Researcher: The target is a PilZ domain-containing protein from Nitrospirota.

Target sequence: MSMRKKKRSFEDTRKWYRYQFFGNATVTAVKENVVFSTTIANISLSGIGLYSPVPIGTGKKVEIKVSFINRHGKVKEDVTTGVIDWQTKFKKNYLLGIIFDEELNTTNQPNLIEHLIWLINTYNWPQPYKDKRIATL

Starting minibinder sequence: MTLKEIIKKLKKYIKKLEKLSLEEAKKEVDKFINKLKKKYKEFSQYQDPFDKAQELYKKMEDKKNFLFFIYNFLLNTLYFINKAQ

Computed backbone of the complex, before any changes:
């Protein structure tokens, strides 16, 4: 039925807690011939917020290399991919909201997940899923 | 400046902050970050992160968490700014 055609996809999107994250992102948008590095504004299991010196455009695909210094003072990196979900101008820069193609996980982003767990436990931050959507929803 | 040099300087700075009250340490960090904003004024994409950090630690009430936050923020920011130059 057309009135329910989007309901399943819509309701599968759950908000994840977004953490303050100190690190760098190298963003590559191959079709747009754009590569830059920037500061991470925030990160969740499903997405990342970036300060950007240039626009890319909503709907554009990107590769994101996240770099940070771990609890042991070592530089670590993990790579993921996503799509620009929203973009807005902010002062002389842009803010980019990116949705990952796949949720961050220990198989593909082991260093990033390890670091996030350490930060969450150290700061006593909320768990990455807001109440895990308590299956009662 | 190498990662090891940044770590060494920040650990010394954190030890200085440990001797201060939380409110005094916040004031010292404000002064330091304001100097960084001036030093790196041509890197506009780092101005907002500096402002955000100041907003966040202003609300902190746990000194251990404050010092941990400052260490991690400054370590990553200084390292990656230096690489961008």
């Amino acid at each position: 039925m057309s009135m329910r055609k989007k309901k399943r996809s819509f309701e599968d999107t759950r908000k994840w807690y977004r953490y303050q994250f100190f690190g760098n992102a190298t963003v590559t948008a191959v079709k747009e011939n754009v590569v830059f590095s920037t500061t991470i504004a925030n990160i969740s299991l499903s997405g990342i917020g970036l300060y950007s010196p240039v626009p890319i455009g909503t709907g554009k695909k990107v590769e994101i290399k996240v770099s940070f210094i771990n609890r042991h003072g070592k530089v670590k990196e993990d790579v993921t991919t996503g799509v620009i979900d929203w973009q807005t101008k902010f002062k002389k820069n842009y803010l980019l909201g990116i949705i990952f193609d796949e949720e961050l996980n220990t198989t593909n982003q082991p260093n990033l997940i390890e670091h996030l767990i350490w930060l969450i436990n150290t700061y006593n931050w909320p768990q990455p899923y807001k109440d895990k959507r308590i299956a009662t929803l | 400046m190498t990662l090891k040099e940044i770590i060494k300087k920040l650990k010394k700075y954190i030890k200085k902050l440990e001797k201060l009250s939380l409110e005094e340490a916040k004031k010292e960090v404000d002064k330091f970050i304001n100097k960084l904003k001036k030093k790196y004024k041509e890197f506009s994409q780092y101005q907002d992160p500096f402002d955000k950090a100041q907003e966040l630690y202003k609300k902190m009430e746990d000194k251990k968490n404050f010092l941990f936050f400052i260490y991690n923020f400054l370590l990553n920011t200084l390292y990656f700014i230096n690489k961008a130059q």

Modeller: All structures and binding outcomes here are computational predictions, with nothing measured.

Researcher: What do Phe73→Trp and Leu75→Thr do in the binder's fourth helix?

Modeller: The prediction is essentially unchanged, so the starting design remains the parent sequence. Trp73 rests against target Phe22 as the phenylalanine does, and Thr75 keeps leucine's contact with target Ile69. The larger ring and smaller polar side chain seem tolerated together.

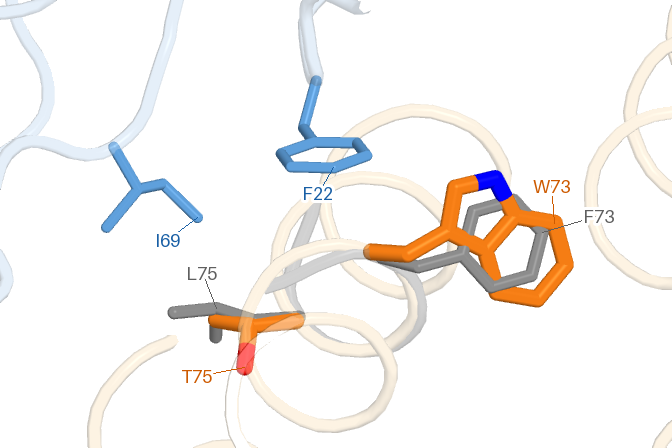
Phe73→Trp and Leu75→Thr beside target Phe22 and Ile69, with old side chains gray, new ones orange and target residues blue. In every panel, a dashed line is a polar contact in that particular model; the discussion ignores those that don't recur across predictions.

Researcher: How about Gln45→Tyr, in the third helix, with Leu75→Tyr?

Modeller: That is a large predicted loss, and neither is kept. In the parent sequence, Gln45 skims the target around Tyr51 and Pro53, while Leu75 meets target Ile69. The variant cannot be placed reliably on the target, so its contacts offer no explanation.

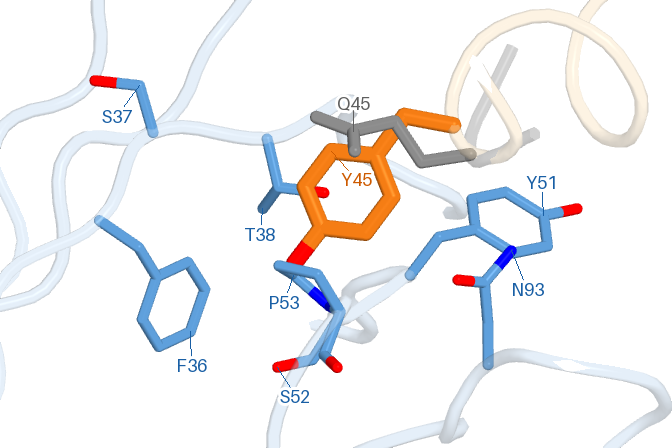
Gln45→Tyr, with the variant overlaid on the earlier design's pose, near target Tyr51, Pro53 and Asn93.

Researcher: And Asp48→Glu in the third helix with Asn76→Phe in the fourth?

Modeller: This variant comes out behind in the prediction and is dropped. Glu48 still lies against target Tyr51 and Phe90 but lacks aspartate's salt bridge to target Lys91. Phe76 keeps contact with target Phe22, yet its ring cannot make asparagine's hydrogen bond to the target's Ile69 backbone. Either missing polar interaction could matter.

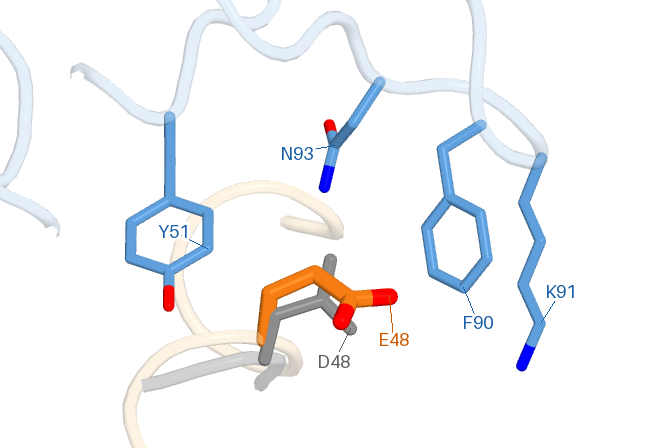
Asp48→Glu beside target Tyr51, Phe90 and Lys91.

Researcher: What happens with Gln45→Ile alone?

Modeller: It is predicted to bind far better and becomes the parent sequence. Where glutamine only grazes the surface, isoleucine settles against target Tyr51, Ser52, Pro53 and Asn93. A branched hydrocarbon probably suits the tyrosine and proline rings there, covering them without the cost of stripping water from an amide.

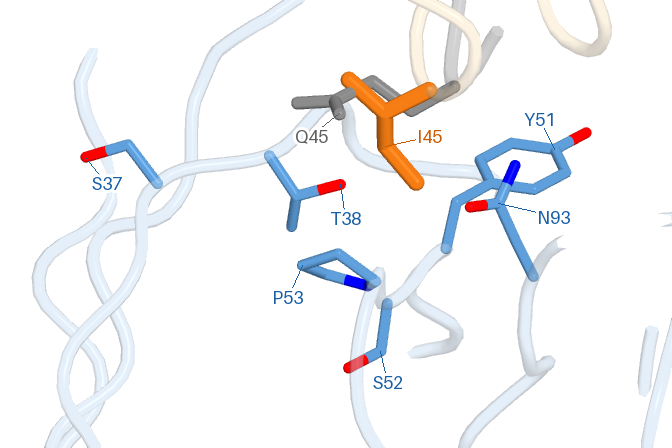
Gln45→Ile among target Tyr51, Ser52, Pro53 and Asn93.

Researcher: What about Lys52→Glu, further along the third helix?

Modeller: It comes out level in the prediction and is not adopted. Lysine just brushes target Tyr51, whereas glutamate meets target Phe90 and forms a salt bridge with target Lys91. However, binder Asp51 loses its own bridge to that lysine, so one pairing may simply replace another.

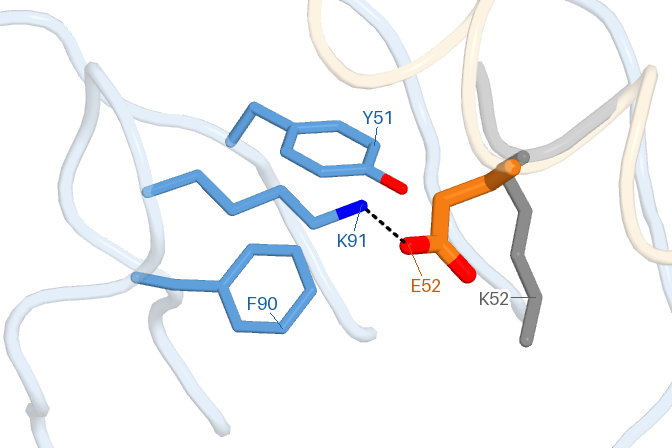
Lys52→Glu near target Tyr51, Phe90 and Lys91.

Researcher: How does Asp51→Ser fare with Phe80→Tyr, in the fourth helix?

Modeller: The pair is predicted to destabilize the complex greatly, so the parent sequence stays. Ser51 gives up the salt bridge to target Lys91 and finds no lasting contact. Tyr80 stays against target Asn24, Ser67 and Phe68, adding hydrogen bonds to the latter two. Losing the charge may outweigh those bonds, or the hydroxyl may be costly to bury.

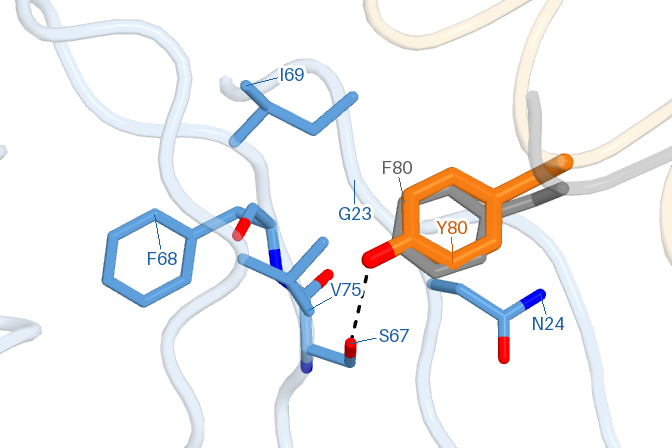
Phe80→Tyr beside target Asn24, Ser67 and Phe68.

Researcher: Take Tyr46→Gln and Asp48→Ile in the third helix, with Asn65→Ile and Phe69→Tyr in the fourth.

Modeller: Together they give a predicted loss and are set aside. Gln46 hydrogen-bonds to target Thr39 instead of leaning on it, Tyr69 adds a hydrogen bond to target Gln20, and Ile65 stays against target Tyr123. But Ile48 cannot form the salt bridge to target Lys91, and backbone hydrogen bonds to target Asn93 and Tyr123 disappear. No single substitution can be blamed.

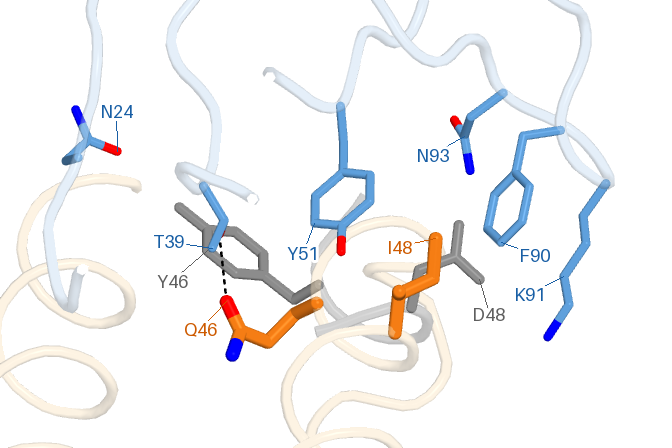
Asp48→Ile and Tyr46→Gln with target Thr39, Tyr51, Phe90 and Lys91.

Researcher: What of Pro49→Gln, Asp51→Glu and Lys52→Glu, plus Ala84→Asn near the binder's C-terminus?

Modeller: This variant comes out ahead in the prediction, and all four enter the parent sequence. Gln49 keeps proline's contact with target Thr39, though not with Tyr51. Glu51 preserves the salt bridge to target Lys91, while Glu52 makes only glancing contact. Asn84 hydrogen-bonds to target Asn24, where alanine has no stable partner. That bond may help, as may removing a proline from a helix, but neither effect is isolated.

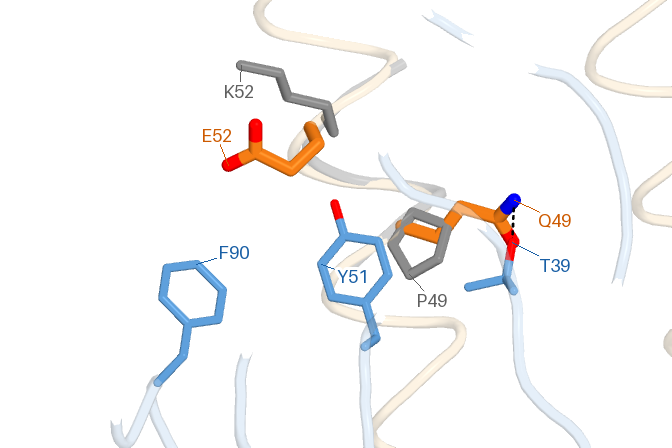
Pro49→Gln and Lys52→Glu near target Thr39, Tyr51 and Phe90.

Researcher: And Asn72→His, in the fourth helix?

Modeller: Predicted binding is about the same, so asparagine stays. Both side chains touch target Phe22, and the histidine ring also reaches target Trp118. Meanwhile binder Asp48 loses contact with target Tyr51, which might offset that addition.

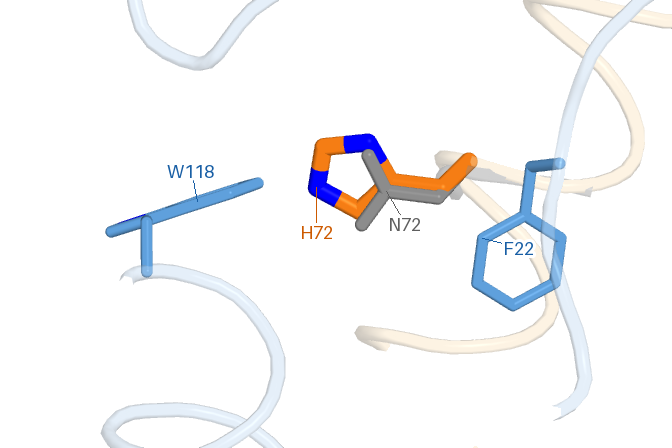
Asn72→His beside target Phe22 and Trp118.

Researcher: How do Glu52→Val, Phe68→Tyr, Phe69→Gln and Phe73→Leu do together?

Modeller: They bring no clear predicted change and are not carried forward. Val52 sits against target Tyr51 and Phe90, which glutamate only skims, and Leu73 retains target Phe22. Tyr68 trades target Trp118 and Thr122 for Phe22 and Trp125, while Gln69 loses target Tyr123. Hydrogen bonds to the target backbone appear at binder Asp48 and vanish at binder Asn65 and Asn76, so the changes may cancel.

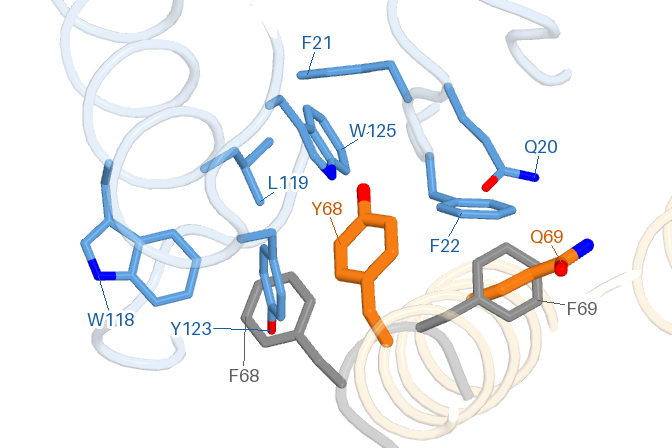
Phe68→Tyr and Phe69→Gln among target Gln20, Phe22, Trp118, Tyr123 and Trp125.

Researcher: What about Met60→Val, in the loop before the fourth helix, with Phe68→Trp?

Modeller: That variant is predicted to bind worse and is discarded. Val60 reaches target Trp125, whereas methionine hardly engages the target. Binder Phe68 spans target Trp118, Leu119, Thr122 and Tyr123, but tryptophan keeps only Trp118 and Tyr123. Binder Asn65 and Phe69 also lose contacts, suggesting that the bulkier ring fits this largely hydrophobic patch less well.

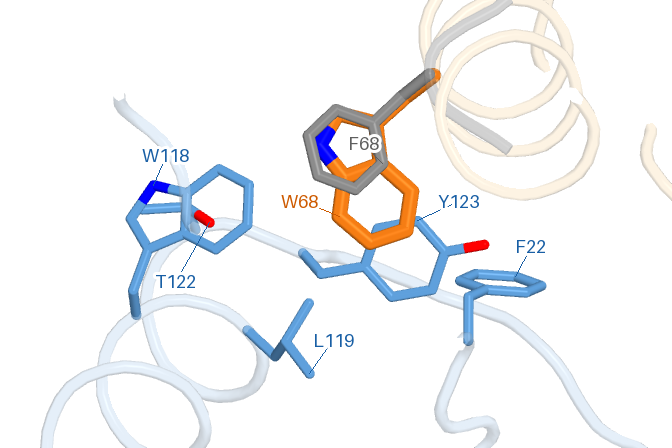
Phe68→Trp near target Trp118, Leu119, Thr122 and Tyr123.

Researcher: And Ala53→Leu, in the third helix, with Phe69→Met?

Modeller: They are predicted to stabilize the complex, and both join the parent sequence. Leu53 reaches target Phe22, where alanine has no persistent contact. Met69 keeps phenylalanine's target partners, Gln20, Phe22 and Tyr123. Binder Gln49 also gains contact with target Tyr51 and a hydrogen bond to the target's Ile40 backbone. Fuller hydrophobic cover of target Phe22 is a plausible reason, though the credit belongs to the pair.

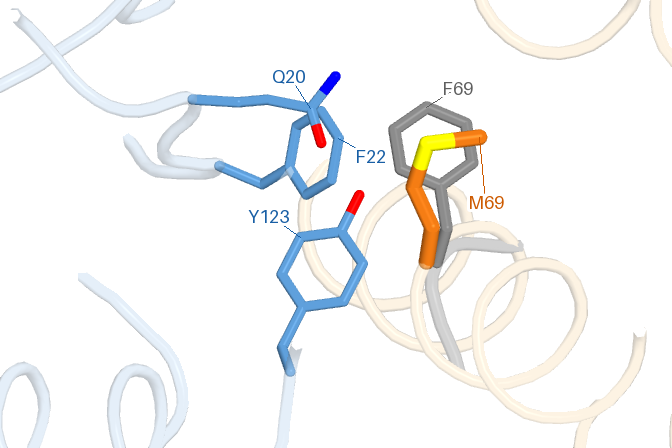
Phe69→Met beside target Gln20, Phe22 and Tyr123.

Researcher: What comes of Gln49→Met, Phe68→Met, Phe73→Leu and Asn76→Ile?

Modeller: The variant falls far behind in the prediction, and none is retained. Met49 loses glutamine's hydrogen bonds to target Thr39 and Ile40, and Ile76 loses asparagine's to target Ile69. Met68 holds only target Tyr123 from phenylalanine's broad patch, while Leu73 still meets target Phe22. Lost hydrogen bonds and reduced aromatic contact may both contribute.

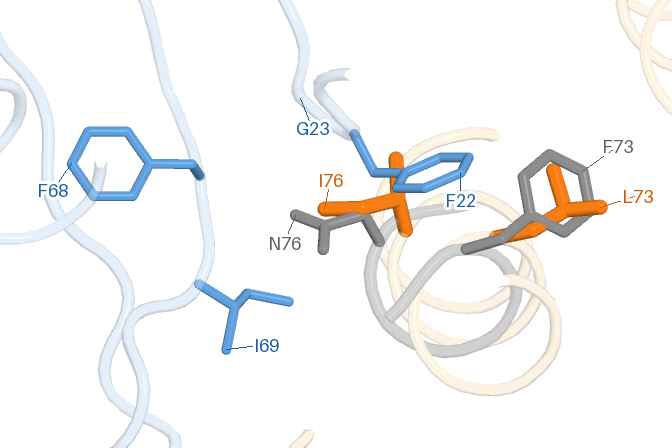
Asn76→Ile and Phe73→Leu near target Phe22, Gly23 and Ile69.

Researcher: How about Gln49→Lys with Met69→Phe?

Modeller: The result is a predicted loss, leaving the parent sequence unchanged. Lys49 keeps the hydrogen bond to the target's Ile40 backbone but lacks the one to Thr39. Phe69 keeps methionine's partners and adds a backbone hydrogen bond to target Tyr123, yet binder Asn65 lets go of target Asn124. Glutamine's amide and methionine's flexibility may suit these sites better.

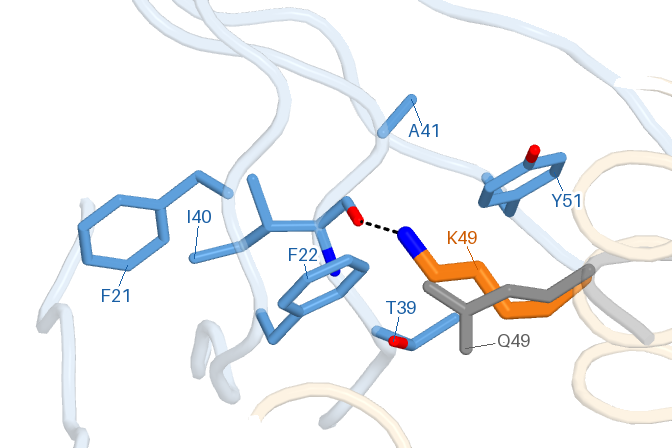
Gln49→Lys beside target Thr39, Ile40 and Tyr51.

Researcher: And Lys59→Val, at the end of the third helix, with Met69→Gln?

Modeller: The pair is predicted to bind worse and is left out. Neither residue at binder position 59 engages the target consistently. Gln69 keeps methionine's partners and adds hydrogen bonds to target Gln20 and Tyr123, but binder Asn65 again loses target Asn124. That loss could matter, as could valine's weaker tendency to form a helix.

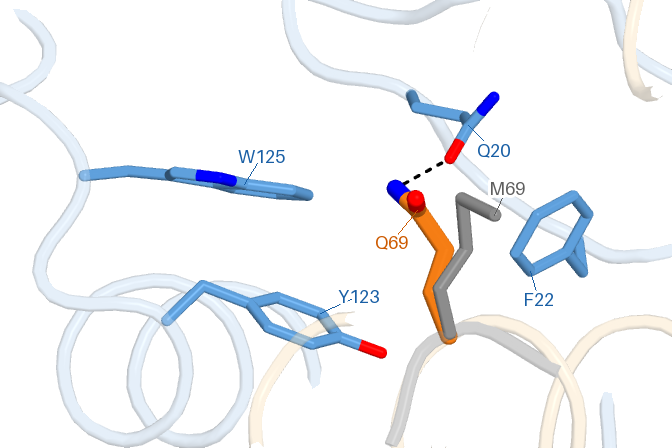
Met69→Gln among target Gln20, Phe22 and Tyr123.

Researcher: What does Glu55→Ala do in the third helix?

Modeller: The prediction hardly moves, and glutamate stays. Neither side chain has a lasting target contact, which probably explains the indifference. Binder Met69 slips off target Gln20 without evident cost.

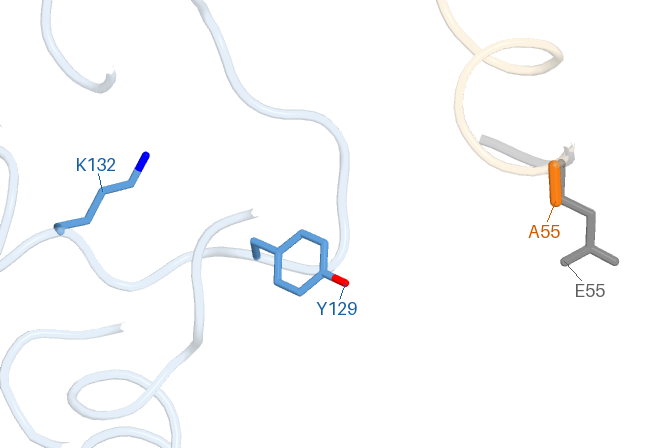
Glu55→Ala with target Tyr129 and Lys132.

Researcher: What about Ser44→Pro in the third helix, with Asn65→Asp, Phe73→Tyr and Leu75→Tyr?

Modeller: They produce a large predicted loss and are rejected. Pro44 keeps the backbone hydrogen bond to target Asn93 but lacks serine's side-chain bond. Asp65 loses target Asn124 and only brushes Tyr123. Tyr73 stays on target Phe22. Tyr75 adds a hydrogen bond to the target's Gly73 backbone, while binder Leu3 loses target Ile69 and binder Gln49 loses its bond to target Ile40. Both variants carrying Tyr75 fall far behind, making its bulk suspect, though neither isolates it.

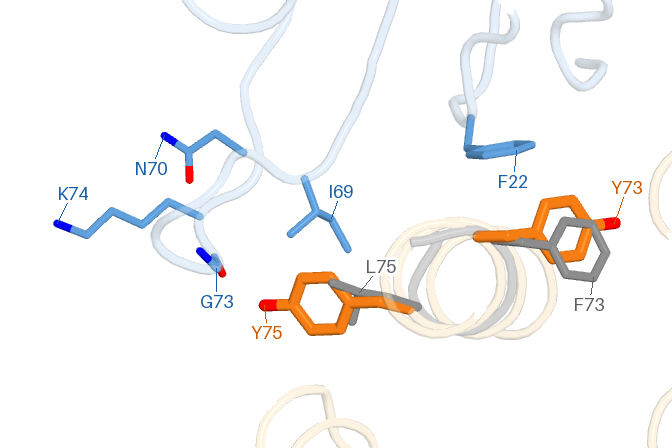
Leu75→Tyr and Phe73→Tyr near target Phe22, Ile69 and Gly73.

Researcher: Which design is best overall?

Modeller: The one carrying Gln45→Ile, Pro49→Gln, Asp51→Glu, Lys52→Glu, Ala53→Leu, Phe69→Met and Ala84→Asn. It is predicted to bind far better than the start, with a confidently modelled interface.

Final sequence: MTLKEIIKKLKKYIKKLEKLSLEEAKKEVDKFINKLKKKYKEFSIYQDQFEELQELYKKMEDKKNFLFMIYNFLLNTLYFINKNQ

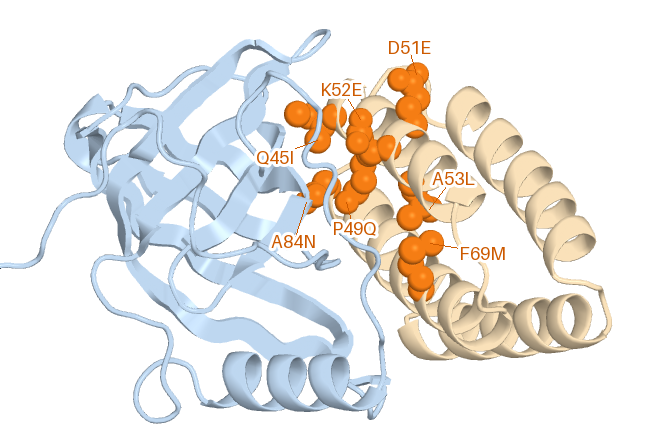
The whole final complex, with the target pale blue, the binder pale orange and side chains that differ from the start as orange spheres.

Researcher: So what does this target want from a binder?

Modeller: The predictions favor well-fitted hydrophobic side chains interspersed with specific polar ones, mainly on the binder's third and fourth helices. The clearest evidence is for isoleucine at binder position 45, against target Tyr51 and Pro53. Binder Leu53 and Met69 are favored together around target Phe22. Binder Phe68 covers the patch around target Trp118, Leu75 and Tyr79 cover target Ile69, and Phe80 lies beside target Ser67.

The polar preferences are inferred from combined substitutions. They point to an acid at binder position 51 for target Lys91, aspartate at 48 nearby, and glutamine at 49 for target Thr39 and Ile40. Binder Ser44, Asn65, Asn76 and Asn84 supply hydrogen bonds to target Asn93, Asn124, Ile69 and Asn24, respectively.

Binder positions 52, 55, 72 and 73 tolerate some change. The predictions disfavor combinations that remove the acid at 51, replace the amides at 49 and 76 with hydrophobic groups, or put tryptophan at 68 or tyrosine at 45, 75 or 80. An added hydrogen bond is no assurance of a predicted gain, particularly when existing contacts are lost along with it.